# Antibody Fv variants against a DUF4224 domain-containing protein

The target is a DUF4224 domain-containing protein from Pseudomonadota, and the sequence used here may be a single domain of it. The site spans several helical segments and their neighbouring loops, including the N-terminus.

Target sequence: MADSPYLSRDDIKALCRTPRRKGQAEFLRNNGIRHYLDAHGWPVVLWSAIESKPEPKSPPATEWKPNKAAA

Starting Fv: VH: EVQLVQSGAEVKKPGESLKISCKGSDYEGNDYFIGWVRQMPGKGLEWMGDIYLGDSKTTYSEKFKVQVTISADKSISTAYLQWSSLKASDTAMYYCARVLRRRSRERLAILFYWGQGTLVTVSS VL: DIVMTQTPLSLSVTPGQPASISCRSSQSLVHEYYSPNLHWYLQKPGQSPQLLIYKVSLRASGVPDRFSGSGSGTDFTLKISRVEAEDVGVYYCSQSNQLPVTFGQGTKVEIK

Backbone model:
């Protein structure tokens, strides 16, 4: 059986100790747990957010652009 | 608000069977693990195994594999721990716990919150 | 099985003073990409255990910031910066780096 890369909704309820969408998002934000919100505001948490070593801070997102370095 | 509710204390004689229960909260589905932990009187904690409620797939500590059976009824969000023939050495507190564990990996198991415990006393 | 050894087994602390508990694993919990699966639980008198710290240093919901965890390899530490009366109980470290999940023998923390 294929394993999901995401915590289940039940896992997120347990992690945040609430079934409520806004309470879950607030808990994840306040505790610095990397997550996304789906179109309906439900948190999406990858297992890597729990399992992985802390990542270095990423640079700001950049738009794709043609390479200018040769100019 | 999130809790596991275990069945009440049991007083049994050696040789008797026993099945104790652990019910998950009504607002959780069945896409999670319940684990069982033994605490003998005055002793520490021992992981016995866990079960995924969605399909009843179980994982046992080798120490407990032949001593107990872990099962579930997903229709009522309940996990069970069962002995076919109790021994006096089975006298202990038994906790269930909500386990954060990835199904395909045996490397992570966090016991996020615990039931109130079920005291099992086996004596002649 | 990975054996988890805690020191000290008992600790008597004056209120407001720091406390430190050591946990050593019989095998390294190092991984190239994943933080160690090392967790801490507190069992207060007459209560069920409760998760305190997971993944070495992450606090569970509702755990005050006076609790902190650190360590790597085989050596891990739980620190309480200022012990309060409500912190009494038995502290257990646990590894889930490989099955079976194993616990340390426990450290009883008391107030002097």
């Amino acid at each position: 059986m294929a394993d999901s890369p995401y915590l289940s909704r039940d896992d997120i309820k347990a992690l945040c100790r609430t079934p409520r969408r806004k309470g879950q998002a607030e808990f994840l934000r306040n505790n610095g747990i990397r997550h996304y919100l789906d179109a309906h505001g439900w948190p999406v948490v990858l297992w890597s957010a729990i399992e992985s070593k802390p990542e270095p801070k990423s640079p700001p997102a950049t738009e794709w652009k043609p390479n200018k370095a040769a100019a | 608000e999130v809790q596991l509710v275990q069945s009440g204390a049991e007083v049994k004689k050696p040789g008797e069977s026993l099945k104790i229960s652990c019910k998950g909260s009504d607002y959780e589905g069945n896409d999670y693990f319940i684990g069982w932990v033994r605490q003998m009187p005055g002793k520490g904690l021992e992981w016995m195994g866990d079960i995924y409620l969605g399909d009843s797939k179980t994982t046992y500590s080798e120490k407990f594999k032949v001593q107990v059976t872990i099962s579930a009824d997903k229709s009522i969000s309940t996990a069970y721990l069962q002995w076919s023939s109790l021994k006096a050495s089975d006298t202990a507190m038994y906790y269930c716990a909500r386990v954060l564990r990835r199904r395909s990996r045996e490397r992570l198991a966090i016991l996020f919150y615990w039931g109130q415990g079920t005291l099992v006393t086996v004596s002649s | 099985d990975i054996v988890m050894t805690q020191t000290p087994l008992s600790l008597s602390v004056t209120p407001g003073q720091p406390a430190s508990i050591s946990c050593r694993s019989s095998q390294s919990l190092v991984h190239e990409y994943y933080s160690p699966n090392l967790h801490w639980y507190l069992q207060k008198p007459g209560q069920s255990p409760q998760l305190l710290i997971y993944k070495v240093s992450l606090r569970a919901s509702g755990v005050p910031d006076r609790f902190s965890g650190s360590g790597s390899g085989t050596d891990f530490t739980l620190k309480i910066s200022r012990v309060e009366a409500e912190d009494v109980g038995v502290y257990y470290c646990s590894q889930s780096n490989q099955l079976p999940v194993t616990f340390g023998q426990g450290t009883k923390v008391e107030i002097k």

The site has acidic residues (D3, D10, D11, E51), basic residues (R9, K13, R17, K53) and nonpolar residues (including L7, A14, L15, I33, W47 and I50). Binder residues carry the prefix HC for the heavy chain or LC for the light chain, and residues without a prefix belong to the target. Numbering runs sequentially along each chain and follows no antibody scheme.

All structures here are computed, so every effect on binding is a prediction and not a measurement. Each candidate makes one change to the baseline, the best design up to that point.

## 1. HC R105→N

In the models, HC R105→N appears to be neutral for binding. The CDR-H3 arginine forms a salt bridge with target E51, and the shorter, uncharged asparagine hydrogen-bonds to the same residue. A polar partner for E51 seems to be enough at this position. The baseline keeps arginine.

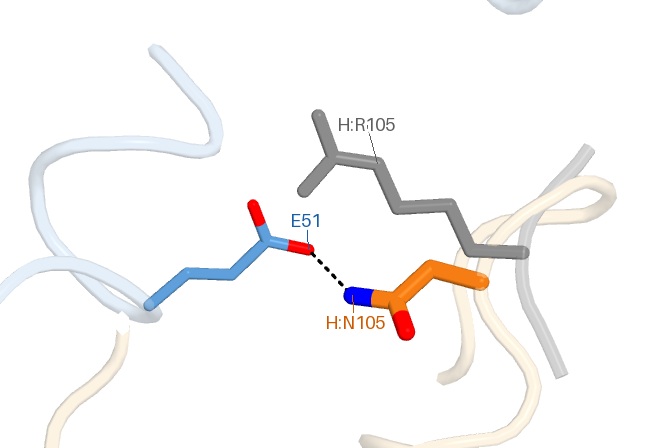
HC R105→N beside target E51, with the old side chain in gray, the new one in orange and the target in blue. Dashes in these pictures mark polar contacts in a single prediction; only those that persist from model to model count as bonds in the text.

## 2. LC Y34→D

For LC Y34→D, the predicted consequence for binding is a loss. The CDR-L1 tyrosine rests against target E51, whereas the aspartate candidate cannot be placed reliably on the target. Trading a broad ring for a short carboxylate plausibly removes contact surface and brings two negative charges together. Tyrosine stays.

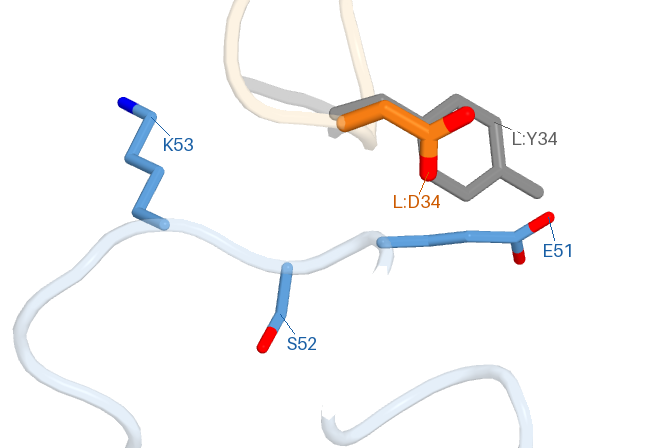
LC Y34→D with target E51, S52 and K53.

## 3. HC R101→V

Against the baseline, HC R101→V is computed to bind more weakly. This CDR-H3 arginine only grazes target W47, yet with valine the model finds no dependable binding arrangement. So slight a contact does not explain the loss, which may instead involve the shape or charge of the loop. The change is dropped.

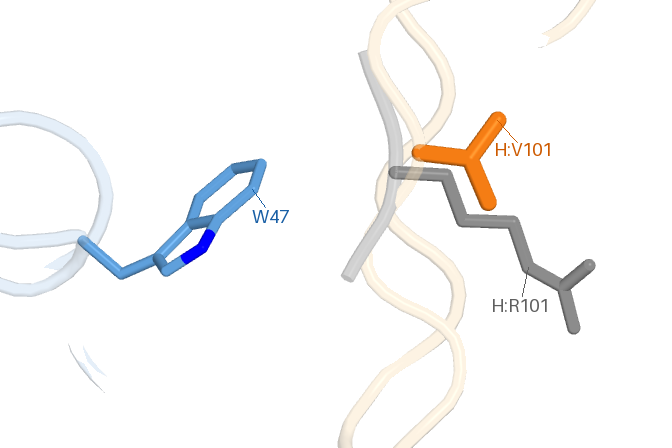
HC R101→V with target W47.

## 4. HC G29→S

In silico, HC G29→S should not alter affinity for the target. The CDR-H1 glycine hydrogen-bonds to target D10 through its backbone, and serine also makes a hydrogen bond to D10. There is apparently room for a small polar side chain, but it engages a partner that is already held. Glycine remains.

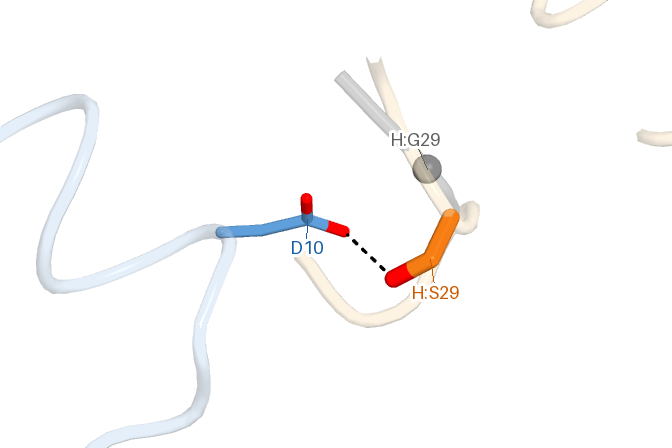
HC G29→S with target D10.

## 5. HC R101→M

The modeled complex suggests that HC R101→M loosens binding relative to the baseline. Like arginine, methionine makes only glancing contact with target W47. Elsewhere, LC Y54 gains contact with I50, while HC R105 loses its salt bridge to E51.

A long, flexible nonpolar residue thus falls short here, as does a short, branched one. The arginine may help indirectly, by supporting the CDR-H3 conformation or supplying positive charge near an acidic surface, and it is retained.

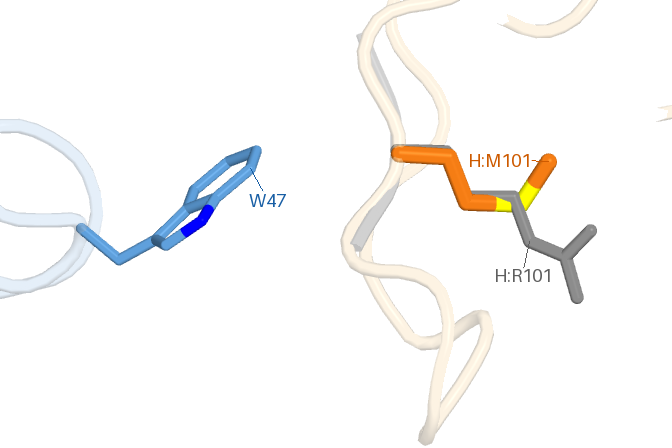
HC R101→M with target W47.

## 6. HC R98→Q

In the models, HC R98→Q appears to boost binding. At the base of CDR-H3, arginine forms a salt bridge with target D11, lies against A14 and hydrogen-bonds to the D10 backbone. Glutamine keeps only the bond to D10, and HC Y113 also loses contact with A14.

The gains lie in CDR-H1: the HC D26 backbone bonds to K13, HC Y27 meets D10, and HC E28 meets R9. The smaller side chain may let that loop settle closer to the target helix, outweighing the lost salt bridge. This candidate becomes the baseline.

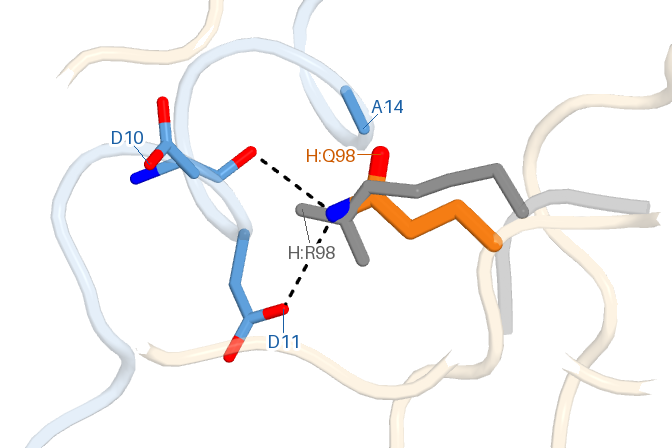
HC R98→Q with target D10, D11 and A14.

## 7. LC Y54→W

For LC Y54→W, the predicted effect on complex formation is a gain. Tyrosine at this framework position contacts target L15, while tryptophan reaches L15, I33 and I50. The larger indole ring probably covers this nonpolar patch more fully.

There are costs: LC K55 loses its contact with I50 and its bond to the E51 backbone, and HC S104 no longer rests against D3. The change is carried forward alongside HC R98→Q.

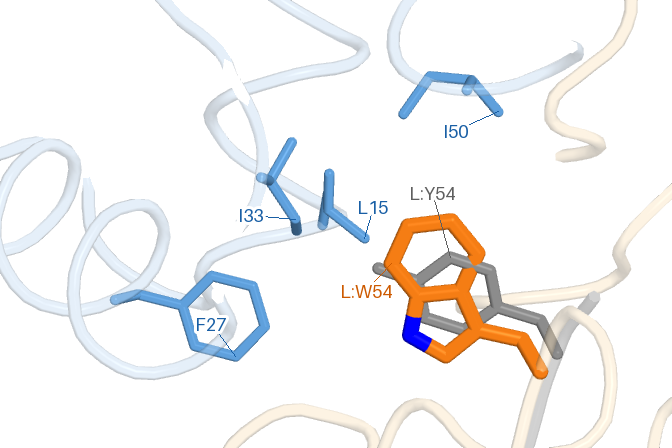
LC Y54→W with target L15, F27, I33 and I50.

## 8. HC R102→G

Compared with the baseline, HC R102→G is predicted to bind far more weakly. This CDR-H3 arginine forms salt bridges with target D3 and E51 and lies against W47, linking the N-terminal loop to a helix. The glycine candidate yields no trustworthy complex. Glycine offers neither charge nor side-chain surface, and it may also make the loop more flexible. Arginine stays.

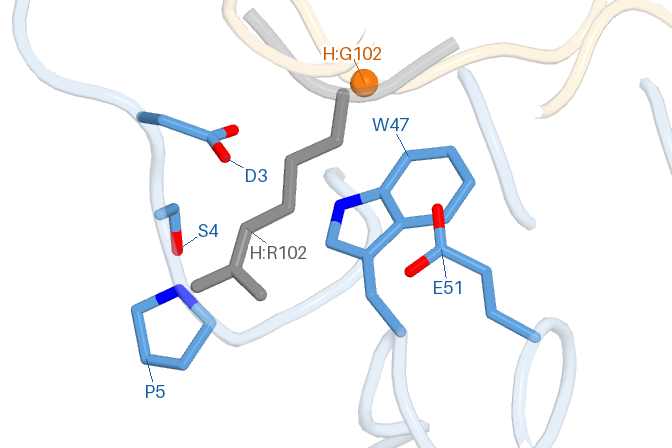
HC R102→G with target D3, S4, P5, W47 and E51.

## 9. HC F112→N

In silico, HC F112→N should leave affinity about where it is. The CDR-H3 phenylalanine sits against target A14 and L15, and its backbone bonds to R17. Asparagine keeps that bond and replaces the nonpolar contacts with hydrogen bonds to R17 and the A14 backbone.

Elsewhere, HC S104 regains contact with D3, LC K55 bonds to the E51 backbone again and LC S61 meets C16, while HC Q98 loses its bond to D10. The gains and losses seem to cancel, and the change is not kept.

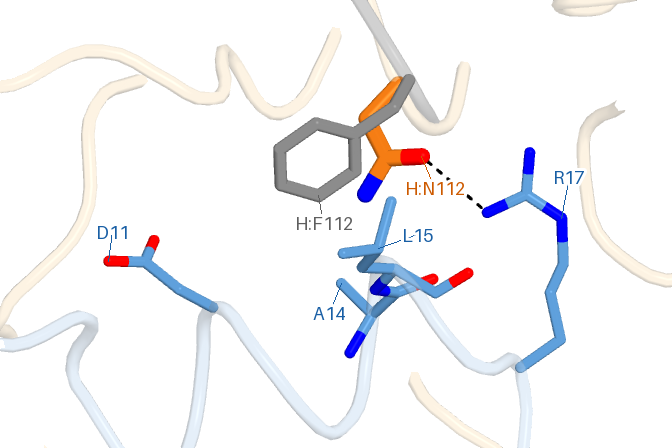
HC F112→N with target D11, A14, L15 and R17.

## 10. HC L100→W

Modeling suggests that HC L100→W greatly loosens binding relative to the baseline. The CDR-H3 leucine nestles among target L7, D11 and W47, and with tryptophan no reliable bound structure emerges. The likely cause is fit, since a space that suits leucine may not admit a large, rigid ring system. Leucine is retained.

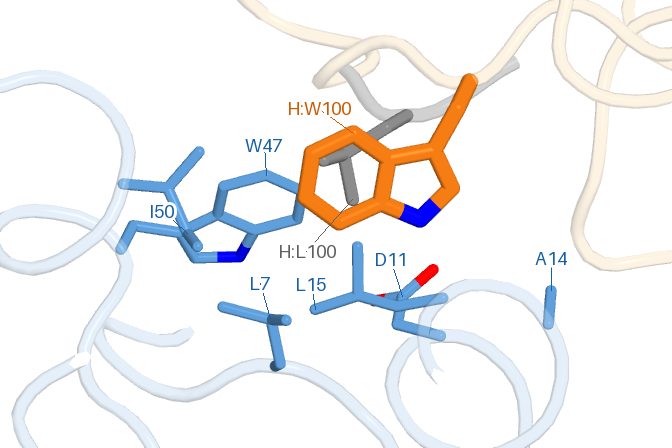
HC L100→W with target L7, D11, A14, L15, W47 and I50.

## 11. LC Y33→S

By the prediction, LC Y33→S appears to be neutral. The CDR-L1 tyrosine shares a main-chain hydrogen bond with target K53. Serine only skims E51, S52 and K53, and HC Y113 loses contact with R17. Neither the ring nor that bond seems essential. The baseline is unchanged.

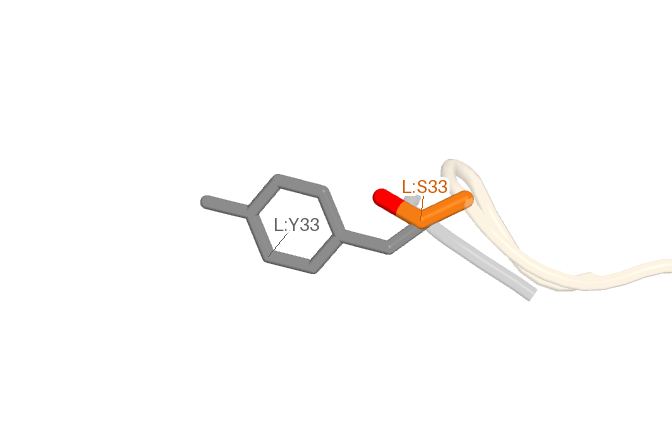
LC Y33→S, with no target residue near enough to be drawn.

## 12. LC Y34→L

For LC Y34→L, the computed result is no real difference in binding. Leucine rests against target E51 as tyrosine does. Taken with the loss for aspartate, this suggests that the position needs a fairly large, uncharged side chain but not necessarily a ring or hydroxyl. Tyrosine remains.

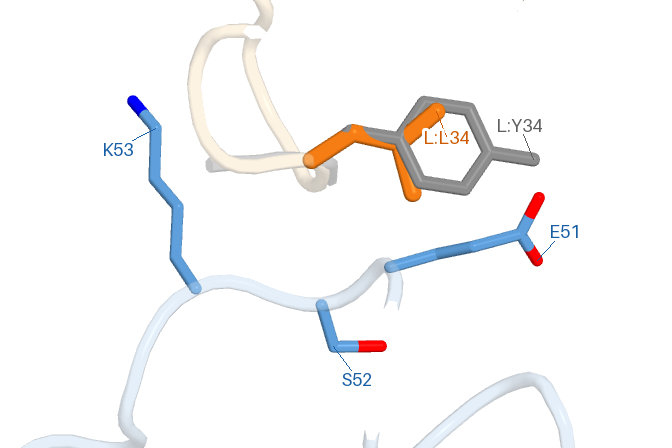
LC Y34→L with target E51, S52 and K53.

## 13. HC Y32→V

Set against the baseline, HC Y32→V is roughly equivalent in predicted binding. Both side chains at this CDR-H1 position contact target D10, although with valine HC E28 no longer lies against K13. A much smaller residue apparently supplies enough surface beside D10. The change is not carried forward.

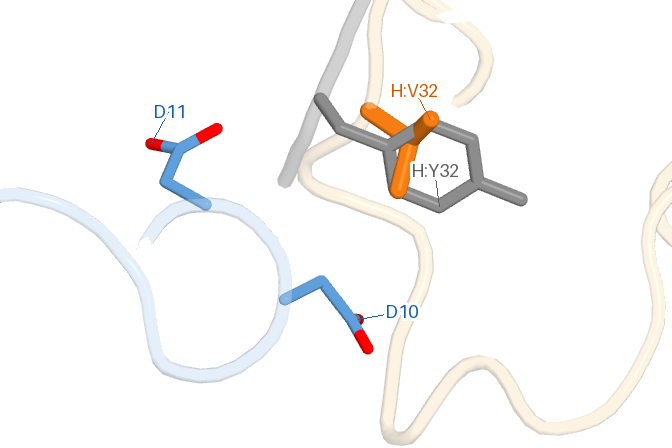
HC Y32→V with target D10 and D11.

## 14. HC R103→V

In silico, HC R103→V should have little effect on affinity. The CDR-H3 arginine hydrogen-bonds to the backbone of target M1, while valine merely brushes D3. Chain ends are often mobile, which may be why a bond to the first residue counts for little. The baseline keeps arginine.

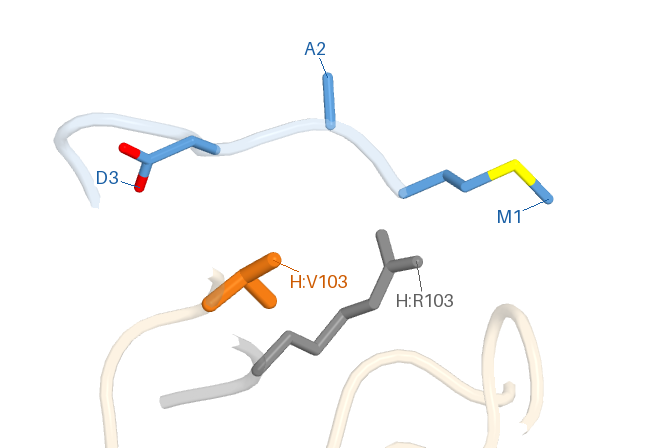
HC R103→V with target M1, A2 and D3.

## 15. LC L58→N

The modeled complex suggests that LC L58→N does not appreciably change binding. The CDR-L2 leucine has marginal contact with target N31, and asparagine has no consistent target partner. Nearby, LC K55 gains contact with I50 and E51. The position seems too peripheral for this swap to matter, and leucine stays.

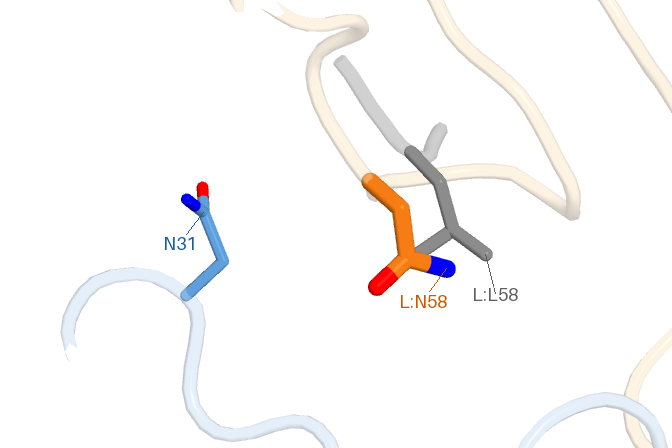
LC L58→N with target N31.

## 16. HC F112→L

In the models, HC F112→L appears to boost binding greatly. Leucine has the same partners as phenylalanine, lying against target A14 and L15 with a backbone bond to R17. In addition, HC E1 now meets R17 and LC S61 meets C16.

These contacts alone do not account for so large a gain. One inference is that a smaller residue lets the surrounding interface close up, since asparagine also brings LC S61 to C16, and that leucine does so without giving up the nonpolar contact. This candidate becomes the baseline.

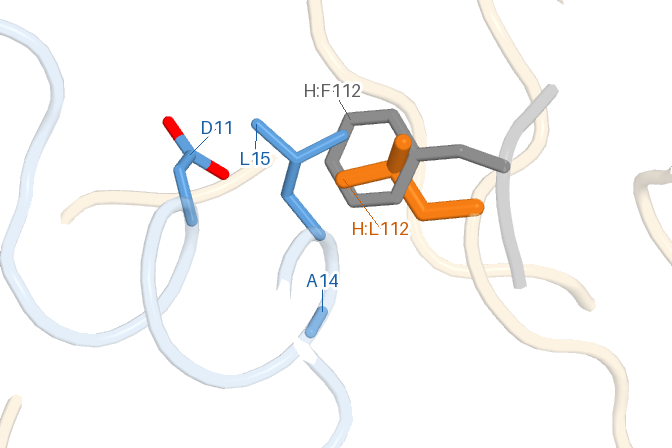
HC F112→L with target D11, A14 and L15.

## 17. HC L100→D

For HC L100→D, the predicted consequence for binding is a large loss. Leucine contacts target L7, D11 and W47, whereas the aspartate candidate has no convincing placement. A carboxylate here would probably be partly buried among nonpolar groups and repelled by D11. Together with the tryptophan result, this points to a need for both moderate size and nonpolar character. Leucine stays.

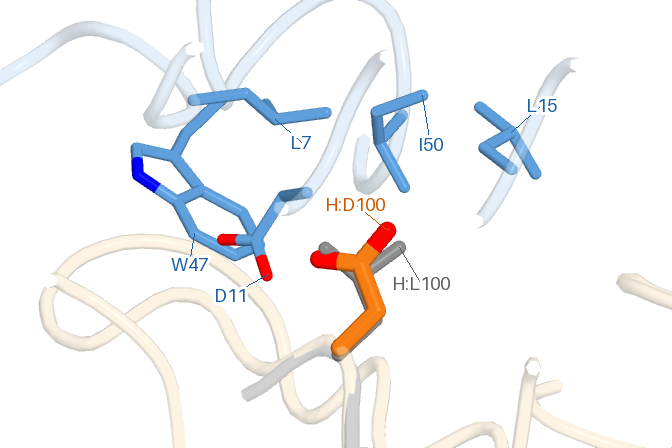
HC L100→D laid onto the earlier design's pose, with target L7, D11, L15, W47 and I50.

## 18. HC Y113→R

Relative to the baseline, HC Y113→R is computed to bind about equally well. Both residues at this CDR-H3 position lie against target R17, but arginine brings a like charge close to it. HC L112 loses its backbone bond to R17, while HC E1 gains a salt bridge to it that may offset these costs. Tyrosine is retained.

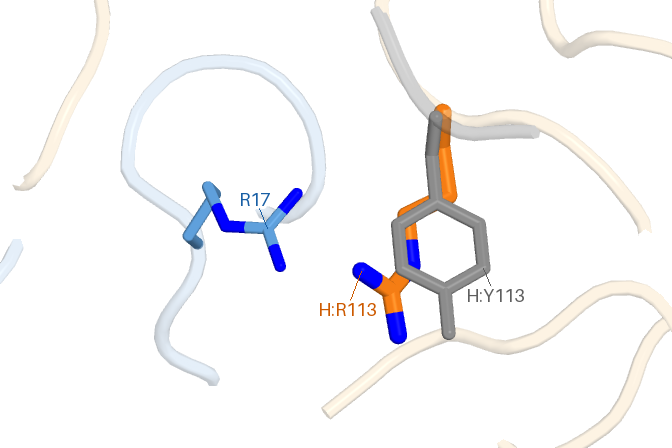
HC Y113→R with target R17.

## The resulting design

The best design overall is candidate 16, which carries HC R98→Q + LC Y54→W + HC F112→L. Its predicted binding is far better than that of the starting Fv, and its interface is modeled with confidence.

Final Fv: VH: EVQLVQSGAEVKKPGESLKISCKGSDYEGNDYFIGWVRQMPGKGLEWMGDIYLGDSKTTYSEKFKVQVTISADKSISTAYLQWSSLKASDTAMYYCAQVLRRRSRERLAILLYWGQGTLVTVSS VL: DIVMTQTPLSLSVTPGQPASISCRSSQSLVHEYYSPNLHWYLQKPGQSPQLLIWKVSLRASGVPDRFSGSGSGTDFTLKISRVEAEDVGVYYCSQSNQLPVTFGQGTKVEIK

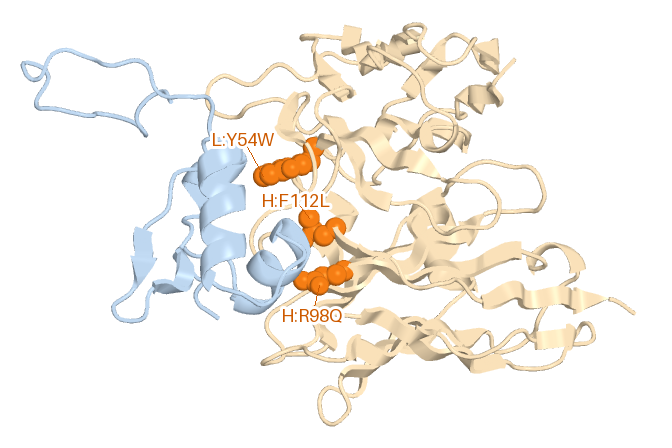
The whole final complex, with the target in pale blue, the binder in pale orange and the side chains that differ from the start as orange spheres.

## What this target wants from a binder

The predictions favor nonpolar side chains sized to each part of the site. Leucine suits HC 100, among target L7, D11 and W47, and also HC 112, against A14 and L15. The patch formed by L15, I33 and I50 rewards the larger tryptophan at LC 54.

Positive charge is favored selectively. Arginine is preferred at HC 102, where it joins D3 and E51, and at HC 101, despite little direct contact. At HC 98, glutamine does better than arginine, possibly by letting CDR-H1 engage the helix from R9 to K13. Beside E51, LC 34 accepts tyrosine or leucine, and HC 105 accepts arginine or asparagine. HC 29, HC 32, HC 103, HC 113, LC 33 and LC 58 each tolerate the one alternative tried, without predicted benefit.

The models argue most strongly against a very bulky or acidic residue at HC 100 and against removing the side chain at HC 102. They also disfavor nonpolar replacements at HC 101 and an acid at LC 34, next to target E51.